A binder for this site on a Sua5/YciO/YrdC/YwlC family protein from Gammaproteobacteria faced a mixed chemical problem. Aliphatic side chains and polar backbone groups lay along strands, flanked by loops bearing both acidic and basic residues. Covering such a surface means excluding water from its nonpolar parts without leaving the polar ones unpartnered.

Target sequence: MATIHIHPDNPQARLIKQAVETVKTGGILAYSTDSGYALGCGLGNKSGAERIRRLRQLNKAHPFTLLCRDLSEIAVYARIANPVFRFLKAHTPGPYTFILSATRAVPRQLQHPKRKTIGIRVPDHRVIQAILEQLQEPLMNVTLIFPGEQWAPSEISEREDELAAQVDLIVDSGVCGVEPTTVIDLVDGEPTILREGKGDISEI

Starting binder, a helical miniprotein of 73 residues: MTEAERELRDKLITLLFTYIQFGAPAGDPRGLESVRKRAAKFYRRYGYEENARAVEKYTVEELIELYERLEAQ

Structure prediction before any mutation:
């Protein structure tokens, strides 16, 4: 396990490459987003997903989300009608999780076995955006919450010892908020707010 | 079950499933209000006015129970 420090506003390309290489070799990242620290691994990485579930003590039903670099990547993994497209364009990037109908491109482990839905984010954070841009695939993603706690840490440096045996790379980008994303169900084509979080809902 | 009843059931199950997974644990009153209104809108679309009025007042626990009843069918 290693820790790298990436400036949240000016990420160095060499450090971004190191994070991407960790993902491509099947490693687990801890990283900041626009709504809190998270854990992630490469799409289709079944063993990485199992390690994350054990770390978080998640049951099998707890859904991962996809972090996508942009709206065009969402369109590969989710079904988007025109009104939904306009809604997504107006709210990405940002601290939102959108619930959409999955396409066949989504690995089965990311979908509920009966309800072919998926949660997707396009994060507004320069570091994770740089990682996603170089990776050219989504990350499988969950919020970093230690077992028995309610909130993600605001400073990952204070939790490095607890993560050391369990993740392959910590991307420390400094202090991160703890407010969760706003969750919006778009499966029916009209937005339904499931959870108000950091994402503004004043125009929904 | 008629086609219309099946369609209503599927819409409610889909909505309630995503709420239970992503919204209910937070206990957020805005999410609860939004889901109540959407569920009521589904009921009214199919002519179930009494169910619509009832679901607008459901607690989180009552929404979970509704989901479980619908899944058992």
């Amino acid at each position: 396990m290693a820790t790298i420090h990436i400036h949240p506003d000016n990420p160095q390309a060499r450090l971004i490459k190191q994070a991407v290489e960790t993902v491509k070799t099947g490693g687990i990242l801890a990283y900041s987003t626009d709504s809190g620290y998270a854990l992630g691994c490469g799409l289709g990485n079944k063993s990485g997903a199992e390690r994350i579930r054990r770390l978080r003590q998640l049951n099998k039903a707890h859904p991962f989300t996809l972090l996508c670099r942009d709206l065009s990547e969402i369109a590969v993994y989710a079904r988007i009608a025109n009104p939904v497209f306009r809604f997504l364009k107006a709210h990405t990037p940002g601290p939102y999780t959108f619930i959409l109908s999955a396409t066949r491109a989504v690995p089965r482990q990311l979908q509920h076995p009966k309800r072919k839905t998926i949660g997707i984010r396009v994060p507004d954070h320069r570091v994770i955006q740089a990682i996603l841009e170089q990776l050219q695939e989504p990350l499988m993603n969950v919020t970093l919450i230690f077992p028995g706690e309610q909130w993600a840490p605001s400073e990952i440096s204070e939790r490095e010892d607890e993560l050391a045996a369990q993740v392959d790379l910590i991307v420390d980008s400094g202090v991160c908020g703890v407010e969760p994303t706003t969750v919006i169900d778009l499966v029916d084509g009209e937005p339904t707010i499931l959870r108000e979080g950091k994402g503004d809902i004043s125009e929904i | 079950m008629t086609e219309a009843e099946r369609e209503l059931r599927d819409k409610l199950i889909t909505l309630l499933f995503t709420y239970i997974q992503f919204g209910a644990p937070a206990g957020d009153p805005r999410g609860l209000e939004s889901v109540r209104k959407r569920a009521a809108k589904f009921y009214r679309r199919y002519g179930y006015e009494e169910n619509a009025r009832a679901v607008e007042k459901y607690t989180v626990e009552e929404l979970i129970e509704l989901y479980e009843r619908l899944e058992a069918q």

All structures and binding outcomes described here were computed rather than measured. Each step was compared with the best design so far, the incumbent.

## Step 1: Position 17

The change p.Phe17Gln left predicted affinity about the same. In the binder's first helix, Phe17 had rested against target His112 and Arg115, whereas glutamine kept only the His112 contact. The ring appeared dispensable, and the starting design remained the incumbent.

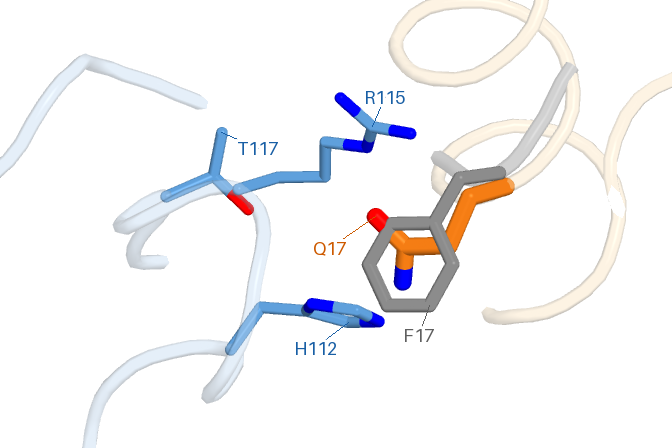
The p.Phe17Gln change near target His112, Arg115 and Thr117, with the old side chain gray, the new one orange and target residues blue. The close-ups each come from a single predicted structure, whose polar contacts are dashed; only those that persist from model to model count as bonds in the text.

## Step 2: Positions 18 and 23

With p.Thr18Ile/p.Gly23Gln, both in helix 1, predicted affinity was far lower. Isoleucine retained threonine's contact with target Ile99 and added Leu194, but could not hydrogen-bond to Asp185. Gly23 had grazed target Leu194 and Arg195, while glutamine found no lasting partner. Binder Arg38 also lost its hydrogen bonds to target Pro191 and Thr192, suggesting a wider disturbance that could not be assigned to either change alone. Both were discarded.

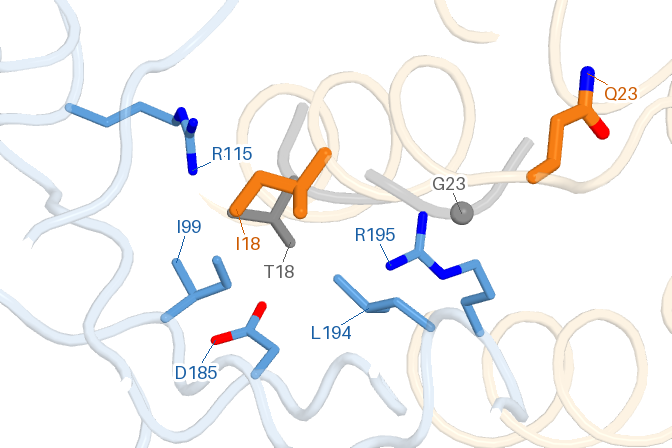
The p.Thr18Ile/p.Gly23Gln changes with target Ile99, Arg115, Asp185, Leu194 and Arg195.

## Step 3: Positions 17 and 26

The variant p.Phe17Tyr/p.Ala26Ser was predicted to bind better and became the incumbent. Tyrosine stayed against target His112 but gave up Arg115, and serine, later in helix 1, met target Arg195 as alanine had. Each change added a hydroxyl, but the contacts neither explained the gain nor showed which mattered.

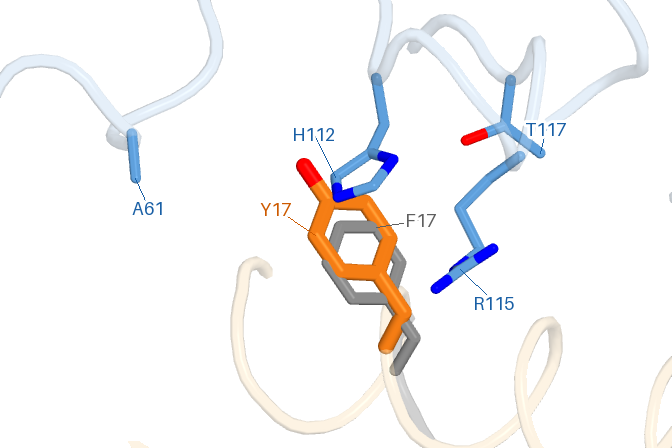
The p.Phe17Tyr change with target Ala61, His112, Arg115 and Thr117.

## Step 4: Position 38

The calculation strongly disfavored p.Arg38His, which was dropped. From helix 2, arginine had formed a salt bridge with target Glu190 and hydrogen bonds to Thr192 and the Pro191 backbone. The variant could not be placed reliably on the target, so its contacts were unknown. Histidine, shorter and mostly neutral, probably could not sustain that network.

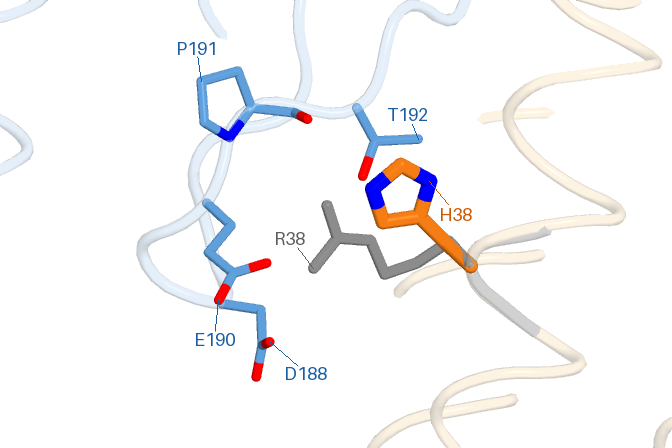
The p.Arg38His variant laid onto the incumbent's pose, with target Asp188, Glu190, Pro191 and Thr192.

## Step 5: Position 28

Predicted affinity decreased sharply with p.Asp28Tyr, and the incumbent stood. In the loop after helix 1, aspartate had touched target Arg195 and hydrogen-bonded to the backbone of Glu196, despite lying near that residue's negative charge. Tyrosine merely leaned on Glu196. The lost hydrogen bond and added bulk probably outweighed any relief from repulsion.

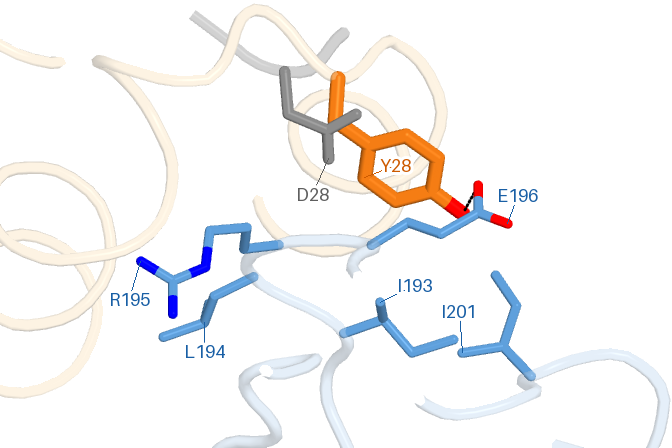
The p.Asp28Tyr change with target Ile193, Arg195, Glu196 and Ile201.

## Step 6: Positions 22 and 31

Under p.Phe22Val/p.Gly31Ile the modelled interface deteriorated greatly, and neither change was kept. Phe22 in helix 1 had covered target Pro63, Ile99 and Val183, while Gly31 in helix 2 had skimmed the target strand from Ile193 to Arg195. No trustworthy arrangement emerged for the variant. Valine may have been too short, or isoleucine may have crowded the strand, but the effects were not separated.

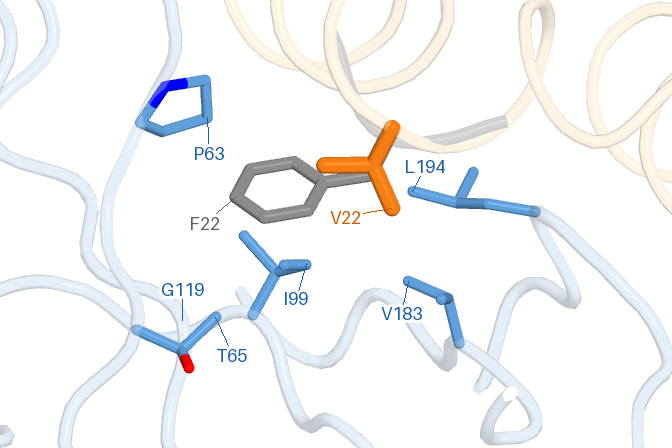
The p.Phe22Val change laid onto the incumbent's pose, with target Pro63, Ile99 and Val183.

## Step 7: Position 45

The calculation was indifferent to p.Arg45Lys. In helix 2, arginine had only brushed target Asp188, and lysine made no persistent contact. Exchanging cations at this margin seemed to matter little, and arginine stayed.

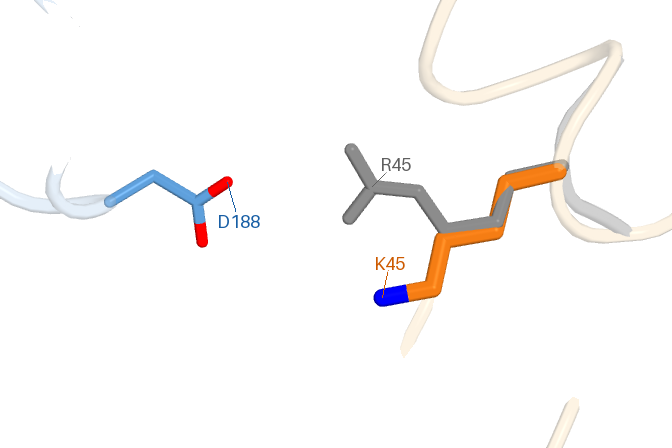
The p.Arg45Lys change beside target Asp188.

## Step 8: Position 28

With p.Asp28Ser, predicted affinity increased, giving a new incumbent. Serine preserved the loop's contact with target Arg195 and its hydrogen bond to the Glu196 backbone, without setting one carboxylate near another. Binder Leu15 also regained contact with target Thr192. Since tyrosine had removed the charge too, the likely advantage was neutrality in a small residue that retained the hydrogen bond.

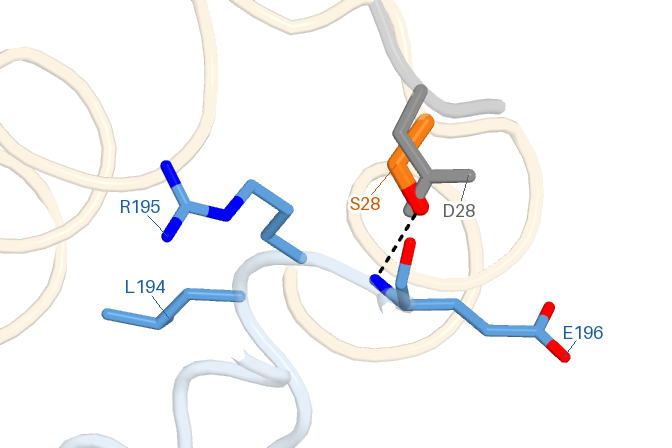
The p.Asp28Ser change with target Leu194, Arg195 and Glu196.

## Step 9: Position 18

The modelled interface improved with p.Thr18Trp, which was carried forward. Threonine had touched target Ile99 and Thr117 and hydrogen-bonded to Asp185. Tryptophan spread across target Pro63, Ile99, Thr117 and Ile118, hydrogen-bonding to Thr117 instead. The indole plausibly buried more nonpolar surface while still offering a donor, which isoleucine had lacked.

Elsewhere, binder Tyr17 gained a hydrogen bond to the target Ala61 backbone, and binder Glu71 a salt bridge with target Lys114. Some packing was lost, including that of binder Tyr19 against target Leu194 and binder Phe22 against target Ile99.

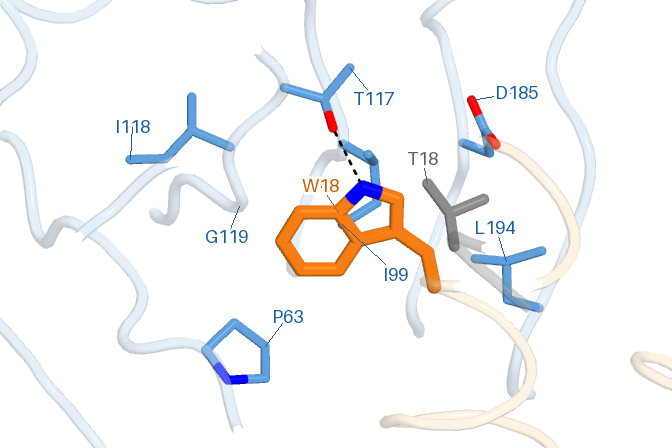
The p.Thr18Trp change with target Pro63, Ile99, Thr117, Ile118 and Asp185.

## Step 10: Position 22

Predicted affinity was essentially unchanged by p.Phe22Tyr, so phenylalanine stayed. It had contacted target Pro63, Val183 and Arg195, with a backbone hydrogen bond to the last. Tyrosine kept only Val183, and binder Glu71 lost its salt bridge. The contacts did not explain why these losses cost so little.

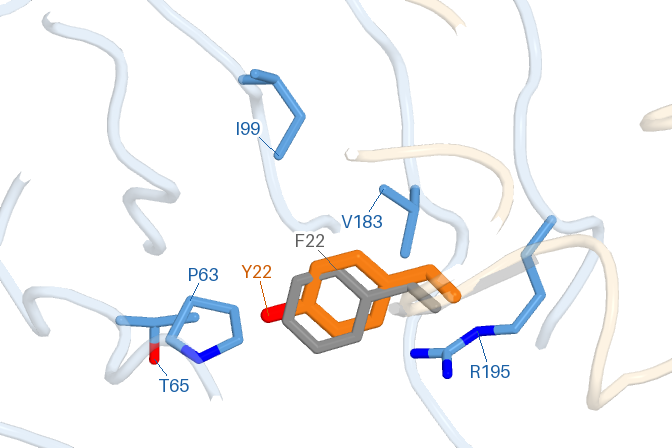
The p.Phe22Tyr change with target Pro63, Val183 and Arg195.

## Step 11: Positions 21 and 45

The variant p.Gln21Leu/p.Arg45Asn was predicted to bind about as well as the incumbent and was not adopted. In helix 1, leucine met target Pro63 as glutamine had, while asparagine gave up the salt bridge that Arg45 by then made with target Asp188. Binder Tyr19 recovered target Leu194, but binder Phe22 and Glu71 lost target Pro63 and Lys114, respectively. Gains and losses may have balanced.

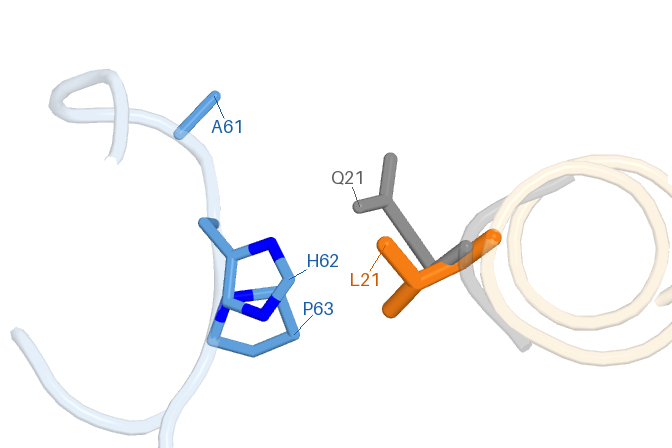
The p.Gln21Leu change with target Ala61, His62 and Pro63.

## Step 12: Position 10

The change p.Asp10Glu was neither favored nor disfavored by the calculation. Aspartate in helix 1 had formed a salt bridge with target Arg115, whereas the longer glutamate had no stable partner. The bridge apparently contributed little, and the incumbent remained.

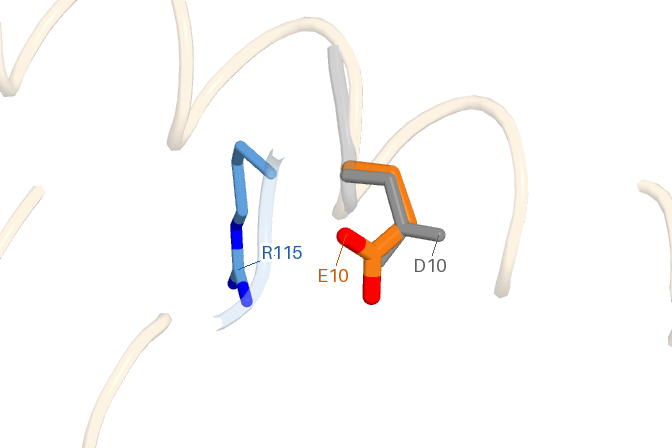
The p.Asp10Glu change beside target Arg115.

## Step 13: Position 11

Predicted affinity held roughly level with p.Lys11His, which was not retained. A salt bridge from helix 1 to target Asp188 dwindled to a glancing contact. Competition from water often makes surface ion pairs worth little, and may have done so here.

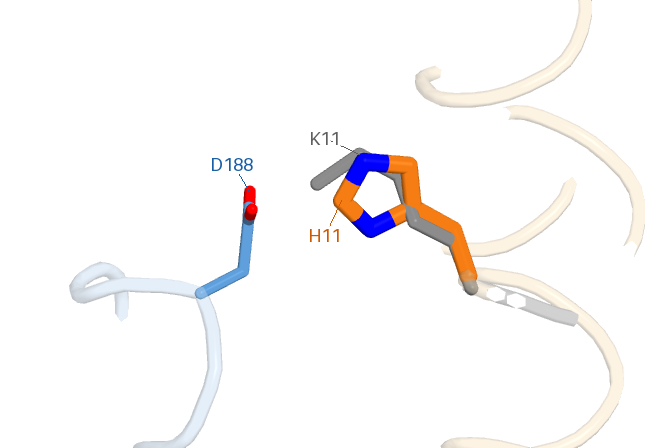
The p.Lys11His change beside target Asp188.

## Step 14: Position 22

With p.Phe22Met, predicted affinity was comparable, and the incumbent stood. Methionine lost the ring's contact with target Pro63 but kept Val183 and the backbone hydrogen bond to Arg195, while binder Tyr19 regained target Leu194. A flexible nonpolar chain seemed an adequate substitute for the ring.

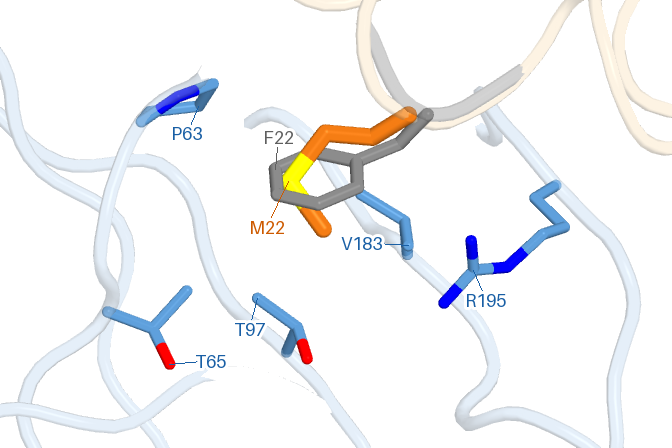
The p.Phe22Met change with target Pro63, Val183 and Arg195.

## Step 15: Position 23

The variant p.Gly23Tyr was predicted to bind worse and was set aside. Where glycine had scarcely reached the target, tyrosine lay against its Val183, Leu194 and Arg195, and binder Tyr19 and Arg38 also gained contacts. These additions did not explain the decline, though fitting a large residue so near the strand may have introduced strain.

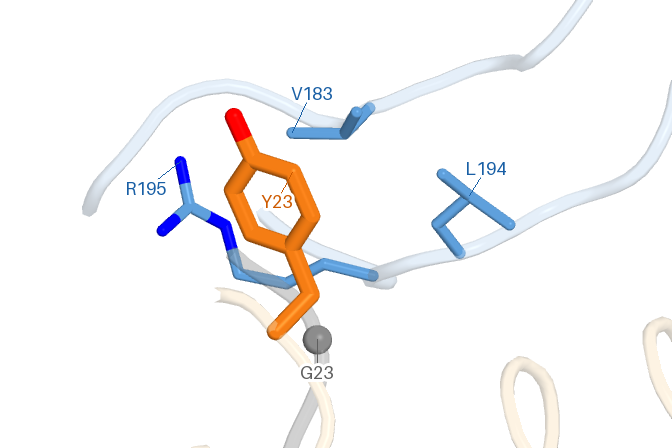
The p.Gly23Tyr change with target Val183, Leu194 and Arg195.

## Step 16: Positions 15 and 57

Predicted affinity was much lower for p.Leu15Ser/p.Lys57Arg, and both changes were rejected. Leu15 in helix 1 had rested on target Thr192, whereas serine only skirted Asp185. Binder Arg38 switched its salt bridge from target Glu190 to Asp185, and binder Ser28 and Ser34 lost packing along the strand. Position 57, in helix 3, made no sustained target contact in either form, so leucine's removal was the likelier cause, though it was not tested alone.

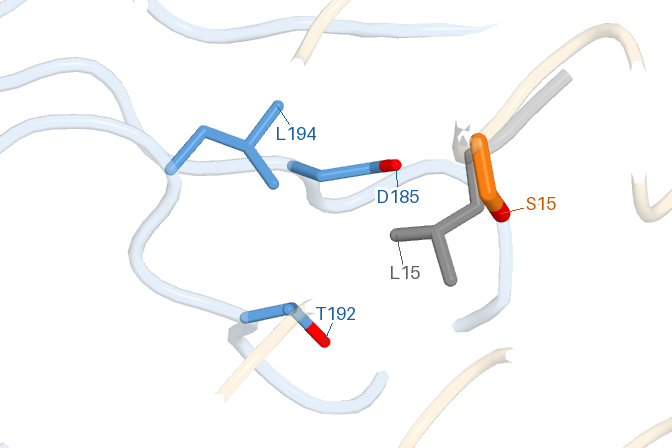
The p.Leu15Ser change with target Asp185, Thr192 and Leu194.

## Step 17: Position 9

The change p.Arg9Lys made no appreciable difference to predicted affinity and was not kept. Arginine in helix 1 had sat near the like charges of target Lys114 and Arg115, and lysine made no regular contact. Any repulsion relieved was presumably weak.

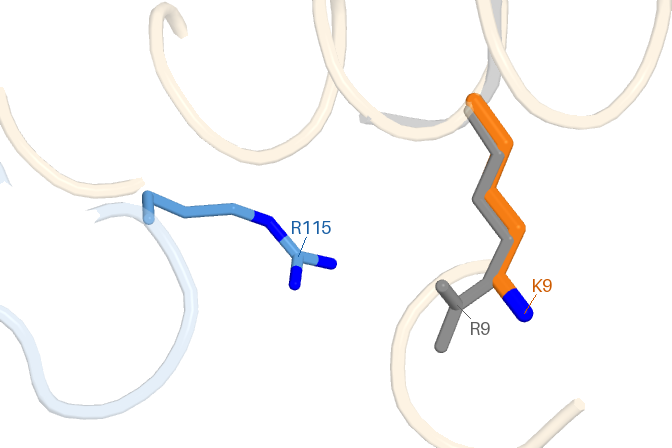
The p.Arg9Lys change beside target Arg115.

## What the predictions favored

The best design carried p.Phe17Tyr/p.Thr18Trp/p.Ala26Ser/p.Asp28Ser. It was predicted to bind far better than the starting design, with a confidently modelled interface.

Final sequence: MTEAERELRDKLITLLYWYIQFGAPSGSPRGLESVRKRAAKFYRRYGYEENARAVEKYTVEELIELYERLEAQ

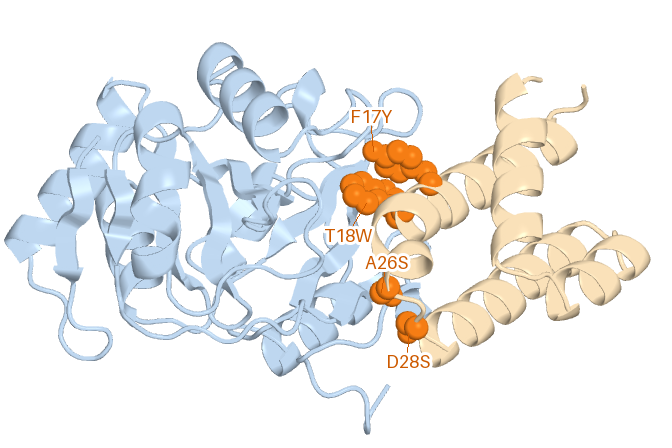
The final complex, with the target pale blue, the binder pale orange and side chains differing from the start as orange spheres.

The predictions favored a broad side chain with a hydrogen-bond donor at binder position 18, against target Pro63, Ile99 and Thr117, and a small, neutral, polar one at 28, beside the target Glu196 backbone. Binder Tyr17 and Ser26 were favored as a pair. Position 22 accepted phenylalanine, tyrosine or methionine against target Val183. Binder Arg38 appeared central, offering length, charge and donors to target Glu190 and Thr192, probably supported by the binder's nonpolar Leu15. Salt bridges from binder positions 10, 11 and 45 seemed less important.

The calculation disfavored histidine at 38, tyrosine at 28 and tyrosine in place of Gly23. Ser15, Ile18, Val22, Gln23 and Ile31 in the binder also warranted caution, although each was disfavored only as part of a pair.